# Antibody Fv variants against a ribonuclease P protein

A phenylalanine on a helix, beside a β-sheet surface bordered by arginines and lysines, marks the binding site on the ribonuclease P protein component of Exiguobacterium sp. All structures, and the effect of every mutation, are inferred from computational prediction rather than measured.

Target sequence: MKKEYRLQKNEEFQAVFREGRSVANRQFVVYTLKADQTHFRVGLSVSKKLGNAVERNRMKRLMRESLRLLEPNVAPNDYVIIARKPATALTQSEVTESLKHVFKRAKVWQKQGR

Starting Fv: VH: QVQLQESGPGLVKPSETLSLTCTVSGFSISNYDKHWVRQAPGKGLEWLGVIDPDGGTEYNTPFTSRLTISVDTSKNQFSLKLSSVTAADTAVYYCARGNLIDSLHWGQGTLVTVSS VL: EIVLTQSPDFQSVTPKEKVTITCRASQSVSFFLHWYQQKPDQSPKLLIKHASFLESGIPSRFSGSGSGTDFTLTINSLEAEDAATYYCQQAYSAPFTFGQGTKLEIK

In silico complex, binder last:
């Protein structure tokens, strides 16, 4: 996932947590903060409680790959996505489907114009 | 606006099951984690458990054998059952909503007294 | 389980004074700690979320600070209406525990 599609600064994460709204499913919590921009920006949160560094890096890798595929269908807001413990048992395709599901629940899923 | 309201019997006999319902408005329970918290008279707040939007539950350790949290999506309600109650379960019971890392939005609270 | 320990348990204070309440976590909760005010026969009311973010409608005399394990709630110039019990809560992981509470009374 390209660097321009990532939240990078701690203050950007904090703004989304504090001022955004959240929606959850079993595997993920999505915080959404509206922004005036042309594409989404996403921060990932995978707690140390979910596993060792290798396990957490795998979880982040699966999430980033899924987000790359889903980006054209997700409204151009700032997001922070928190992985929950059940997400760690998911395959790549299951992560993609669960993220799609939670974005639809958050009402930020849109049909790609292009 | 977000509102949560607890309802149920205010008096429960020892050894019976305490049963409460939380009715919500201003949001869909399908989007949020739902919690139960209680407060014994003159005491602090005690977190009981949570149910996620898809039915997964987590209970505080002392309650794992006695507590059931459930949802009724069609009524926009969620419920608490606490079995085998004693006088130690007398408390104000609060329902609340709040996703992971976020603060809680609280119901009004309802006093449940466990007494013969 | 993450234990939150507040200090003091009780404090009697004079109006206009500065009040400091601390909350110490037994393990790091990052900045996912919230402060609530509770008056008799009322539900808890959110004051501060995420350690330091003042909730809308809460007077600016309230502030919060800290991260990790050590957190502070400050009331900069106490008002009579601030007599209440104050709780910290961690939202980092279940069980989502509360501190034991700090009761403030006005002299």
């Amino acid at each position: 996932m390209k660097k321009e599609y990532r939240l990078q600064k701690n203050e950007e994460f904090q703004a989304v947590f504090r001022e955004g709204r959240s929606v959850a499913n079993r595997q993920f919590v999505v915080y959404t903060l509206k922004a005036d921009q042309t594409h989404f920006r996403v921060g990932l949160s995978v707690s140390k409680k979910l596993g060792n560094a290798v396990e957490r890096n795998r979880m982040k890798r699966l999430m980033r790959e899924s987000l790359r595929l889903l980006e054209p269908n997700v409204a151009p807001n700032d997001y922070v996505i928190i992985a929950r413990k059940p997400a760690t048992a998911l395959t790549q395709s299951e992560v993609t489907e669960s993220l799609k599901h939670v974005f639809k629940r958050a009402k930020v899923w849109q049909k790609q114009g292009r | 606006q977000v509102q949560l309201q607890e309802s149920g019997p205010g008096l429960v006999k020892p050894s019976e099951t305490l049963s409460l319902t939380c009715t919500v408005s201003g949001f869909s329970i399908s989007n949020y984690d739902k919690h139960w918290v209680r407060q014994a008279p003159g005491k602090g707040l005690e977190w009981l458990g949570v149910i996620d939007p898809d039915g997964g539950t987590e209970y505080n350790t002392p309650f794992t054998s006695r507590l059931t949290i459930s949802v009724d999506t069609s009524k926009n309600q969620f419920s608490l059952k606490l079995s085998s109650v004693t006088a130690a379960d007398t408390a104000v019971y609060y329902c609340a909503r709040g996703n992971l890392i976020d603060s809680l939005h609280w119901g009004q609270g309802t006093l449940v007294t466990v007494s013969s | 389980e993450i234990v939150l320990t507040q200090s003091p348990d009780f404090q009697s204070v004079t109006p206009k004074e500065k009040v400091t309440i601390t909350c110490r976590a037994s393990q790091s909760v990052s900045f996912f700690l919230h402060w609530y005010q509770q008056k008799p026969d009322q539900s808890p009311k959110l004051l501060i979320k995420h350690a330091s973010f003042l909730e809308s409608g809460i007077p600016s005399r309230f502030s919060g600070s800290g991260s990790g394990t050590d957190f502070t709630l400050t009331i900069n110039s106490l008002e009579a209406e601030d007599a209440a019990t104050y709780y910290c809560q961690q939202a980092y992981s279940a069980p989502f525990t509360f501190g034991q509470g700090t009761k403030l009374e006005i002299k």

Numbering is sequential along each chain, and antibody residues are marked VH or VL. In the starting model, that phenylalanine, target F17, is surrounded by VH I101 and VL F31, F32 and H50, while VH aspartates pair with target R26, R84 and R105. Each mutant is compared with its parent, the best design up to that point.

## 1. VH D54L

With VH D54L, predicted binding gets much worse. The CDR-H2 aspartate forms a salt bridge with target R105 and a hydrogen bond to the target R26 backbone, whereas leucine only rests against R26. Nonpolar contact appears to be a poor substitute for these carboxylate interactions.

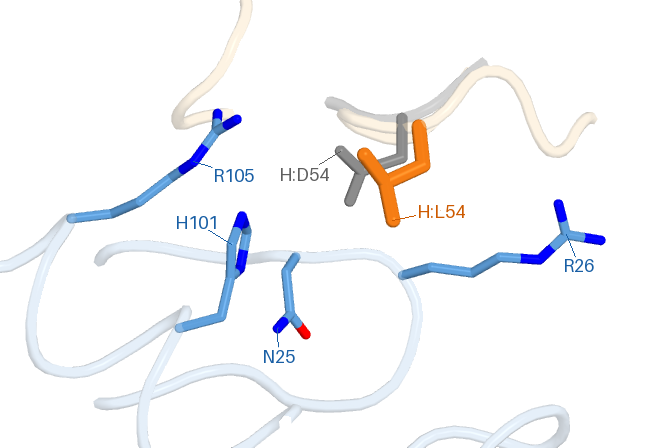
VH D54L, with the old side chain in gray, the new one in orange, and target N25, R26, H101 and R105 in blue. Only one of the repeated predictions is pictured each time, with dashes for its possible hydrogen bonds; a bond that most other predictions lack is treated as absent in the text.

## 2. VH P53Y/VL S52L

VH P53Y/VL S52L likely disfavors complex formation strongly. In the parent, VH P53 lies against target A24, and VL S52 grazes target R18. The mutant cannot be placed reliably on the target. Replacing a compact, rigid proline may disturb CDR-H2, but the two mutations cannot be judged separately.

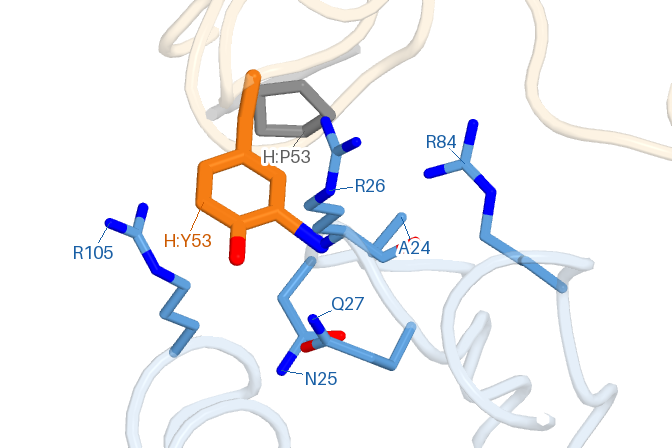
VH P53Y with nearby target residues, including A24, R26 and R105.

## 3. VL S30D

VL S30D has higher predicted affinity than the parent and is carried forward. Neither serine nor aspartate at this CDR-L1 position touches the target consistently, so contacts do not explain the gain. Longer-range attraction to the basic target is one possibility.

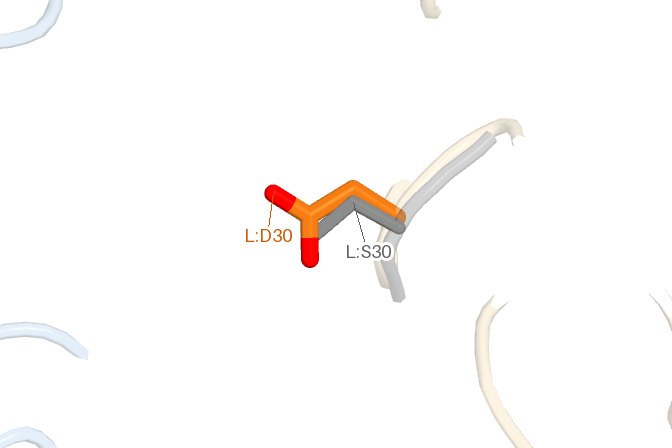
VL S30D, with no target residue close enough to be drawn.

## 4. VH P53D/VL K49I

Under VH P53D/VL K49I, modelled affinity drops sharply. VH P53 meets target A24 in the parent, and the framework residue VL K49 lies along target R18. The mutant has no dependable binding geometry, and either mutation could be responsible.

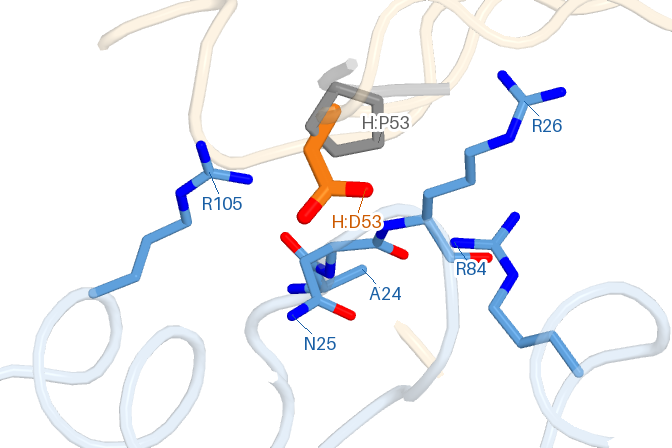
VH P53D laid onto the parent's pose, near target A24, R26, R84 and R105.

## 5. VL F31G

Consider VL F31G: relative to the parent, predicted affinity is greatly lowered. In this parent the CDR-L1 ring only brushes target Q14. Glycine makes no stable contact, and VH D54 also loses its packing against target R26. These small changes hardly account for the penalty, which may reflect a more flexible loop.

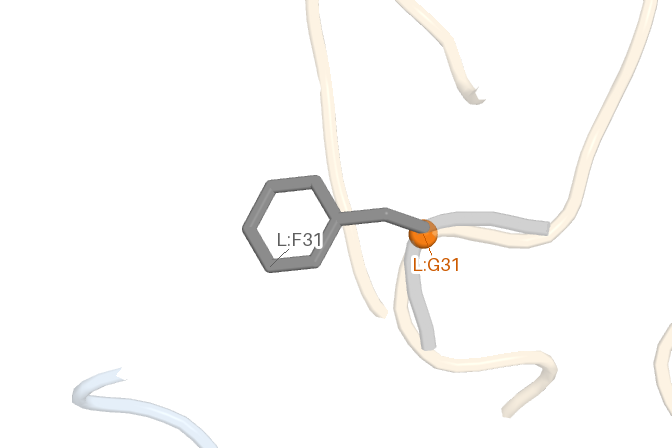
VL F31G, with the parent laid onto the mutant's pose and no target residue near enough to draw.

## 6. VH I101P

With VH I101P, predicted binding gets worse. The CDR-H3 isoleucine contacts target F17, Y31 and I82, while proline reaches only I82. VH N99 gains contacts with target S22 and A24, but the VH L100 backbone loses its hydrogen bond to target Y31. Proline may constrain the loop in an unsuitable shape.

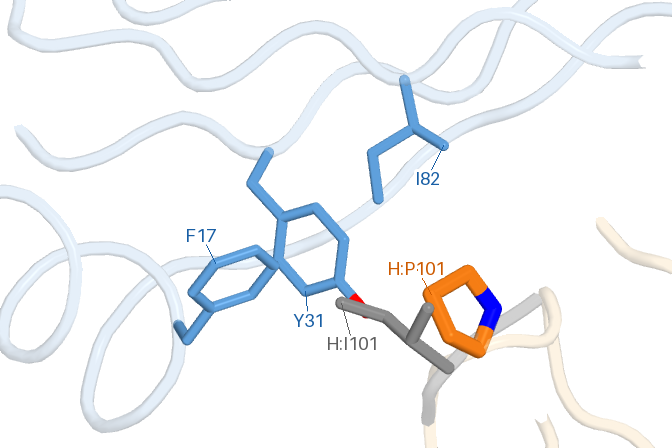
VH I101P with target F17, Y31 and I82.

## 7. VH N99Y/I101F

VH N99Y/I101F is predicted to disfavor complex formation strongly. In the parent, VH N99 hydrogen-bonds to target S22 and touches target V29, while VH I101 covers the hydrophobic patch. No reliable complex emerges for the mutant. Crowding or loss of the polar contact is plausible, but neither mutation is tested alone.

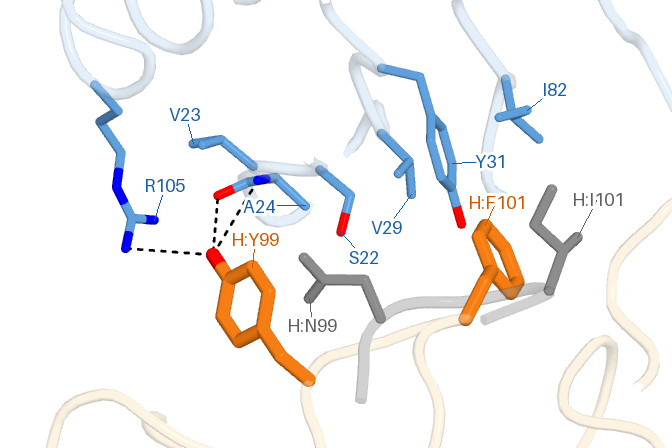
VH N99Y/I101F with target residues including S22, V29, Y31 and I82.

## 8. VL F53E

VL F53E has far lower computed affinity than the parent. The CDR-L2 phenylalanine lies against target R18, and the mutant's placement is uncertain. Although glutamate could in principle pair with arginine, the result suggests that a broad ring suits this contact better than an opposite charge.

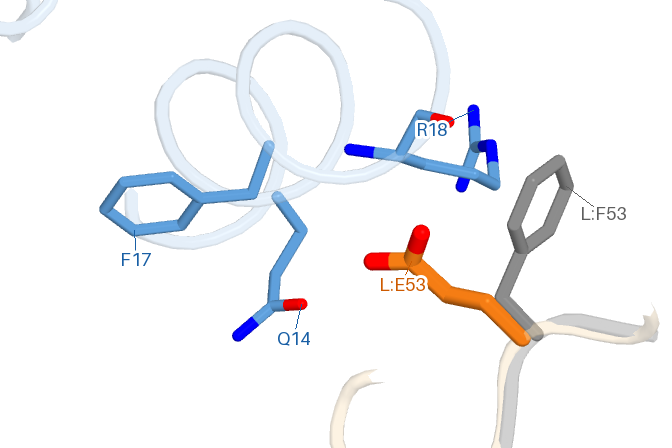
VL F53E laid onto the parent's pose, beside target Q14, F17 and R18.

## 9. VH D33Q

Under VH D33Q, predicted affinity falls steeply. The CDR-H1 aspartate forms a salt bridge with target R84, and the mutant has no well-defined bound position. Glutamine is neutral and longer, so loss of that charge pair is the likely cause.

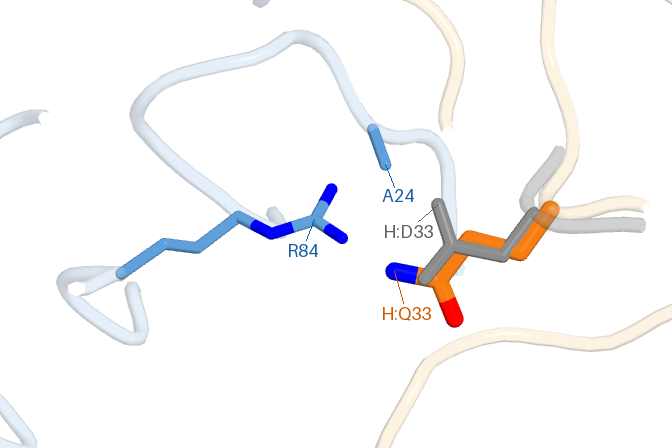
VH D33Q laid onto the parent's pose, with target A24 and R84.

## 10. VH G56K

Consider VH G56K, which lowers predicted affinity. Both glycine and lysine only skim target R26, and VH Y32 gains a hydrogen bond to the target S22 backbone. The contacts leave the loss unexplained, although CDR-H2 may need glycine's backbone freedom.

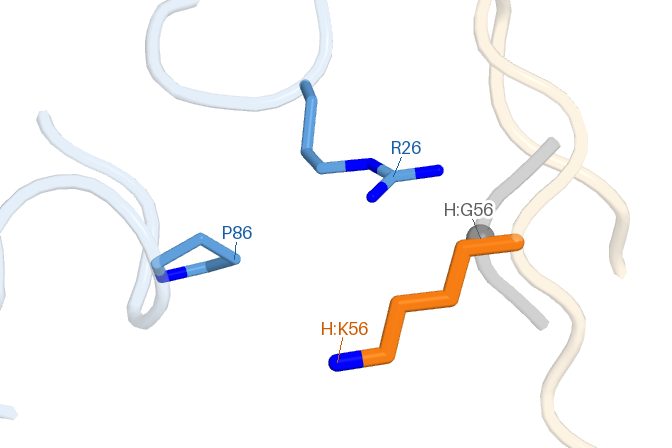
VH G56K with target R26 and P86.

## 11. VH I101G

With VH I101G, predicted binding gets better, and this mutant becomes the parent. Glycine gives up isoleucine's packing, keeping only a faint touch on target Y31 and I82. However, VH L100 now packs against I82, VL Y92 hydrogen-bonds to the target K48 backbone, and VH D54 trades packing against target R26 for a backbone hydrogen bond. A more flexible CDR-H3 may let the interface settle, which suggests that proline's penalty is not simply lost packing.

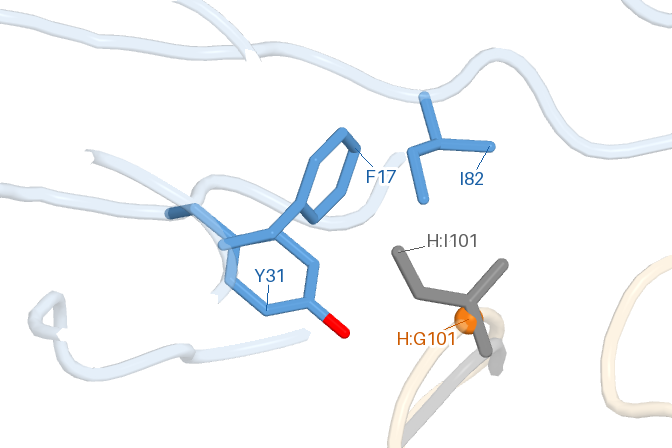
VH I101G with target F17, Y31 and I82.

## 12. VH N99D/VL F53L

VH N99D/VL F53L is expected to disfavor complex formation strongly. In the parent, VH N99 hydrogen-bonds to target S22 and packs against target S22 and V29, while VL F53 covers target Q14 and R18. The mutant's contacts cannot be assigned with confidence. The new charge, the lost ring or both may be costly.

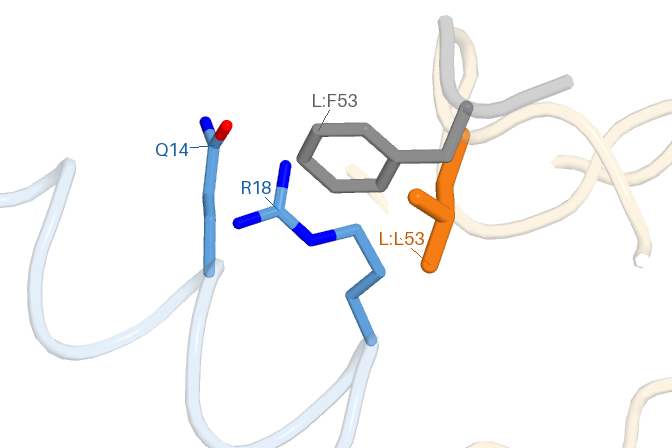
VL F53L laid onto the parent's pose, with target Q14 and R18.

## 13. VH Y32W

VH Y32W has lower predicted affinity than the parent. Either CDR-H1 ring makes only marginal contact with target S22, but the mutant loses the hydrogen bond from the VH D54 backbone to target R26. The larger indole may act indirectly by shifting the neighboring loop.

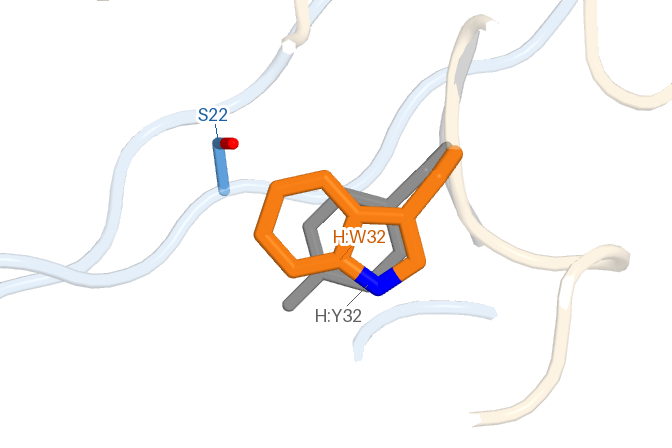
VH Y32W with target S22.

## 14. VH I29L/G101Y

Under VH I29L/G101Y, modelled affinity moves upward, and both mutations are carried forward. VH position 29 has no consistent target contact before or after. Where glycine hardly meets the target, VH Y101 packs against target F17 and I82 and hydrogen-bonds to target S45.

Packing of VH N99 against target S22 and of VH L100 against target I82 is lost, as is the bond from VL Y92 to target K48. Tyrosine's ring and hydroxyl plausibly suit a hydrophobic patch with a polar edge, although its contribution is not isolated from that of VH I29L.

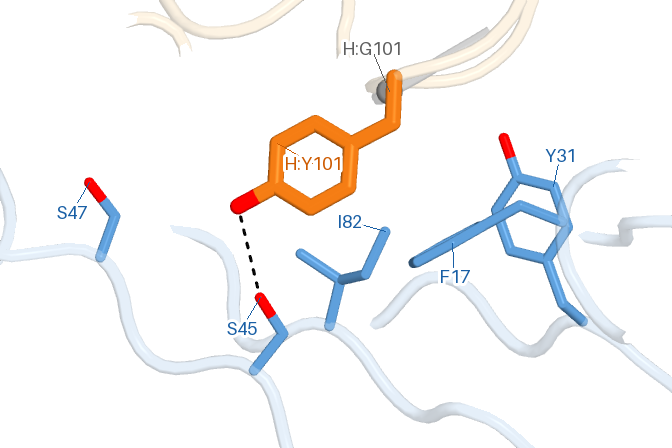
VH G101Y with target F17, Y31, S45, S47 and I82.

## 15. VH G55Q/G56D

Consider VH G55Q/G56D: predicted affinity is lowered. Both glycines lightly touch target R26. In the mutant, VH Q55 has no stable contact, VH D56 forms a salt bridge with R26, and VH D54 and D56 both pack against it. The cost of replacing the loop's glycines may outweigh these added contacts.

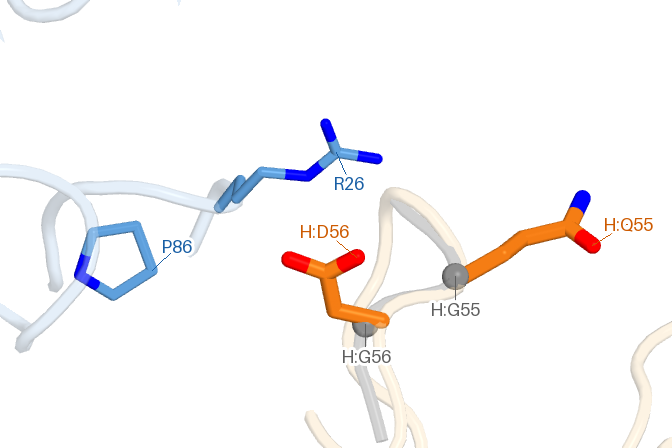
VH G55Q/G56D with target R26 and P86.

## 16. VH P53H/D54E

With VH P53H/D54E, computed binding gets worse. Histidine contacts target N25 and R26 in place of target A24. Glutamate pairs with R26, giving up aspartate's backbone-mediated hydrogen bonds and its salt bridge to target R105.

Elsewhere, VH D52 gains a salt bridge to target R26 and VL F53 meets target E19, while VH N99 leaves target V29 and VH Y101 loses its bond to target S45. Keeping the charge seems insufficient when the geometry changes, though either mutation could drive the shift.

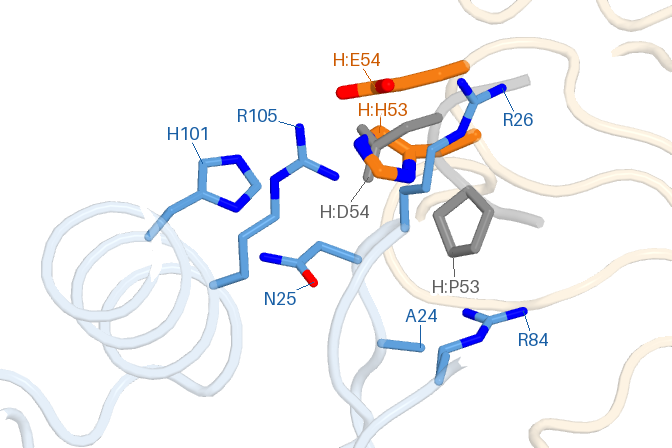
VH P53H/D54E with target residues including A24, N25, R26 and R105.

## 17. VH D102P

VH D102P is predicted to disfavor complex formation strongly. The VH D102 backbone hydrogen-bonds to target Y31 in the parent, and the mutant yields no trustworthy complex. Proline lacks an amide hydrogen and restricts the backbone, either of which could break that bond.

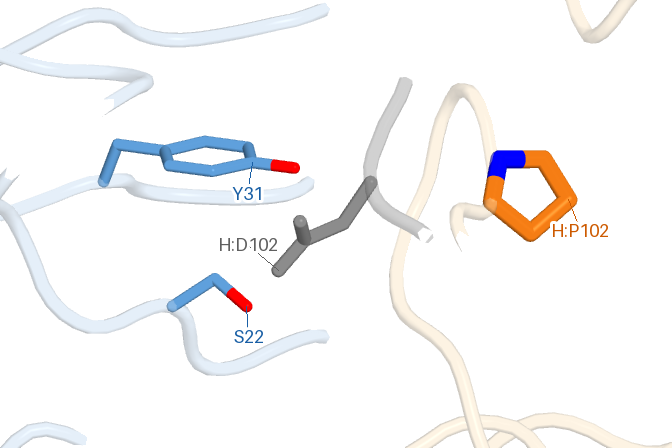
VH D102P laid onto the parent's pose, with target S22 and Y31.

## The best design and what the target favors

Mutant 14 is the best design, with predicted binding far better than that of the starting Fv. It differs from the start by VH I29L/I101Y and VL S30D.

Final Fv: VH: QVQLQESGPGLVKPSETLSLTCTVSGFSLSNYDKHWVRQAPGKGLEWLGVIDPDGGTEYNTPFTSRLTISVDTSKNQFSLKLSSVTAADTAVYYCARGNLYDSLHWGQGTLVTVSS VL: EIVLTQSPDFQSVTPKEKVTITCRASQSVDFFLHWYQQKPDQSPKLLIKHASFLESGIPSRFSGSGSGTDFTLTINSLEAEDAATYYCQQAYSAPFTFGQGTKLEIK

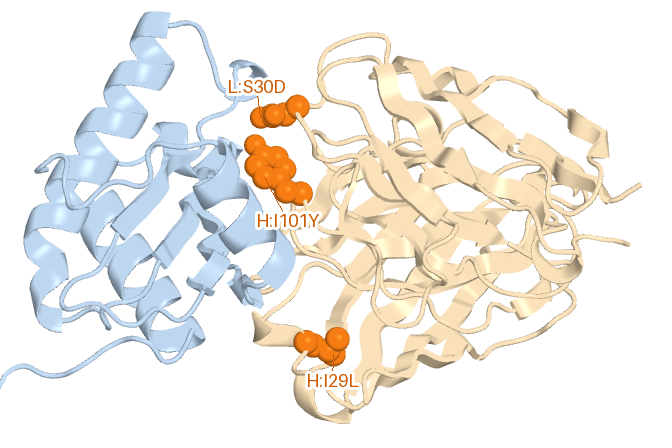
The final complex, with the target in pale blue, the Fv in pale orange and the side chains that differ from the start as orange spheres.

The predictions favor aspartates at VH 33 and 54, facing target R84 and R105, and aromatic rings at VL 31 and 53, against the helix bearing target Q14, F17 and R18. Aspartate at VL 30 also helps, without direct contact. In CDR-H3, the favored design combines VH N99 at target S22, backbone hydrogen bonds from VH 100 and 102 to target Y31, and VH Y101 spanning target F17, I82 and S45. That tyrosine is tested only alongside VH I29L, and bulk there is not essential, since glycine also outranks isoleucine.

The predictions argue against proline at VH 101 or 102, tryptophan at VH 32, and removal of the arginine-facing aspartates or the helix-facing rings. Every mutant that alters the VH P53–G56 segment also ranks lower, even with a new salt bridge, suggesting that loop shape matters alongside charge complementarity.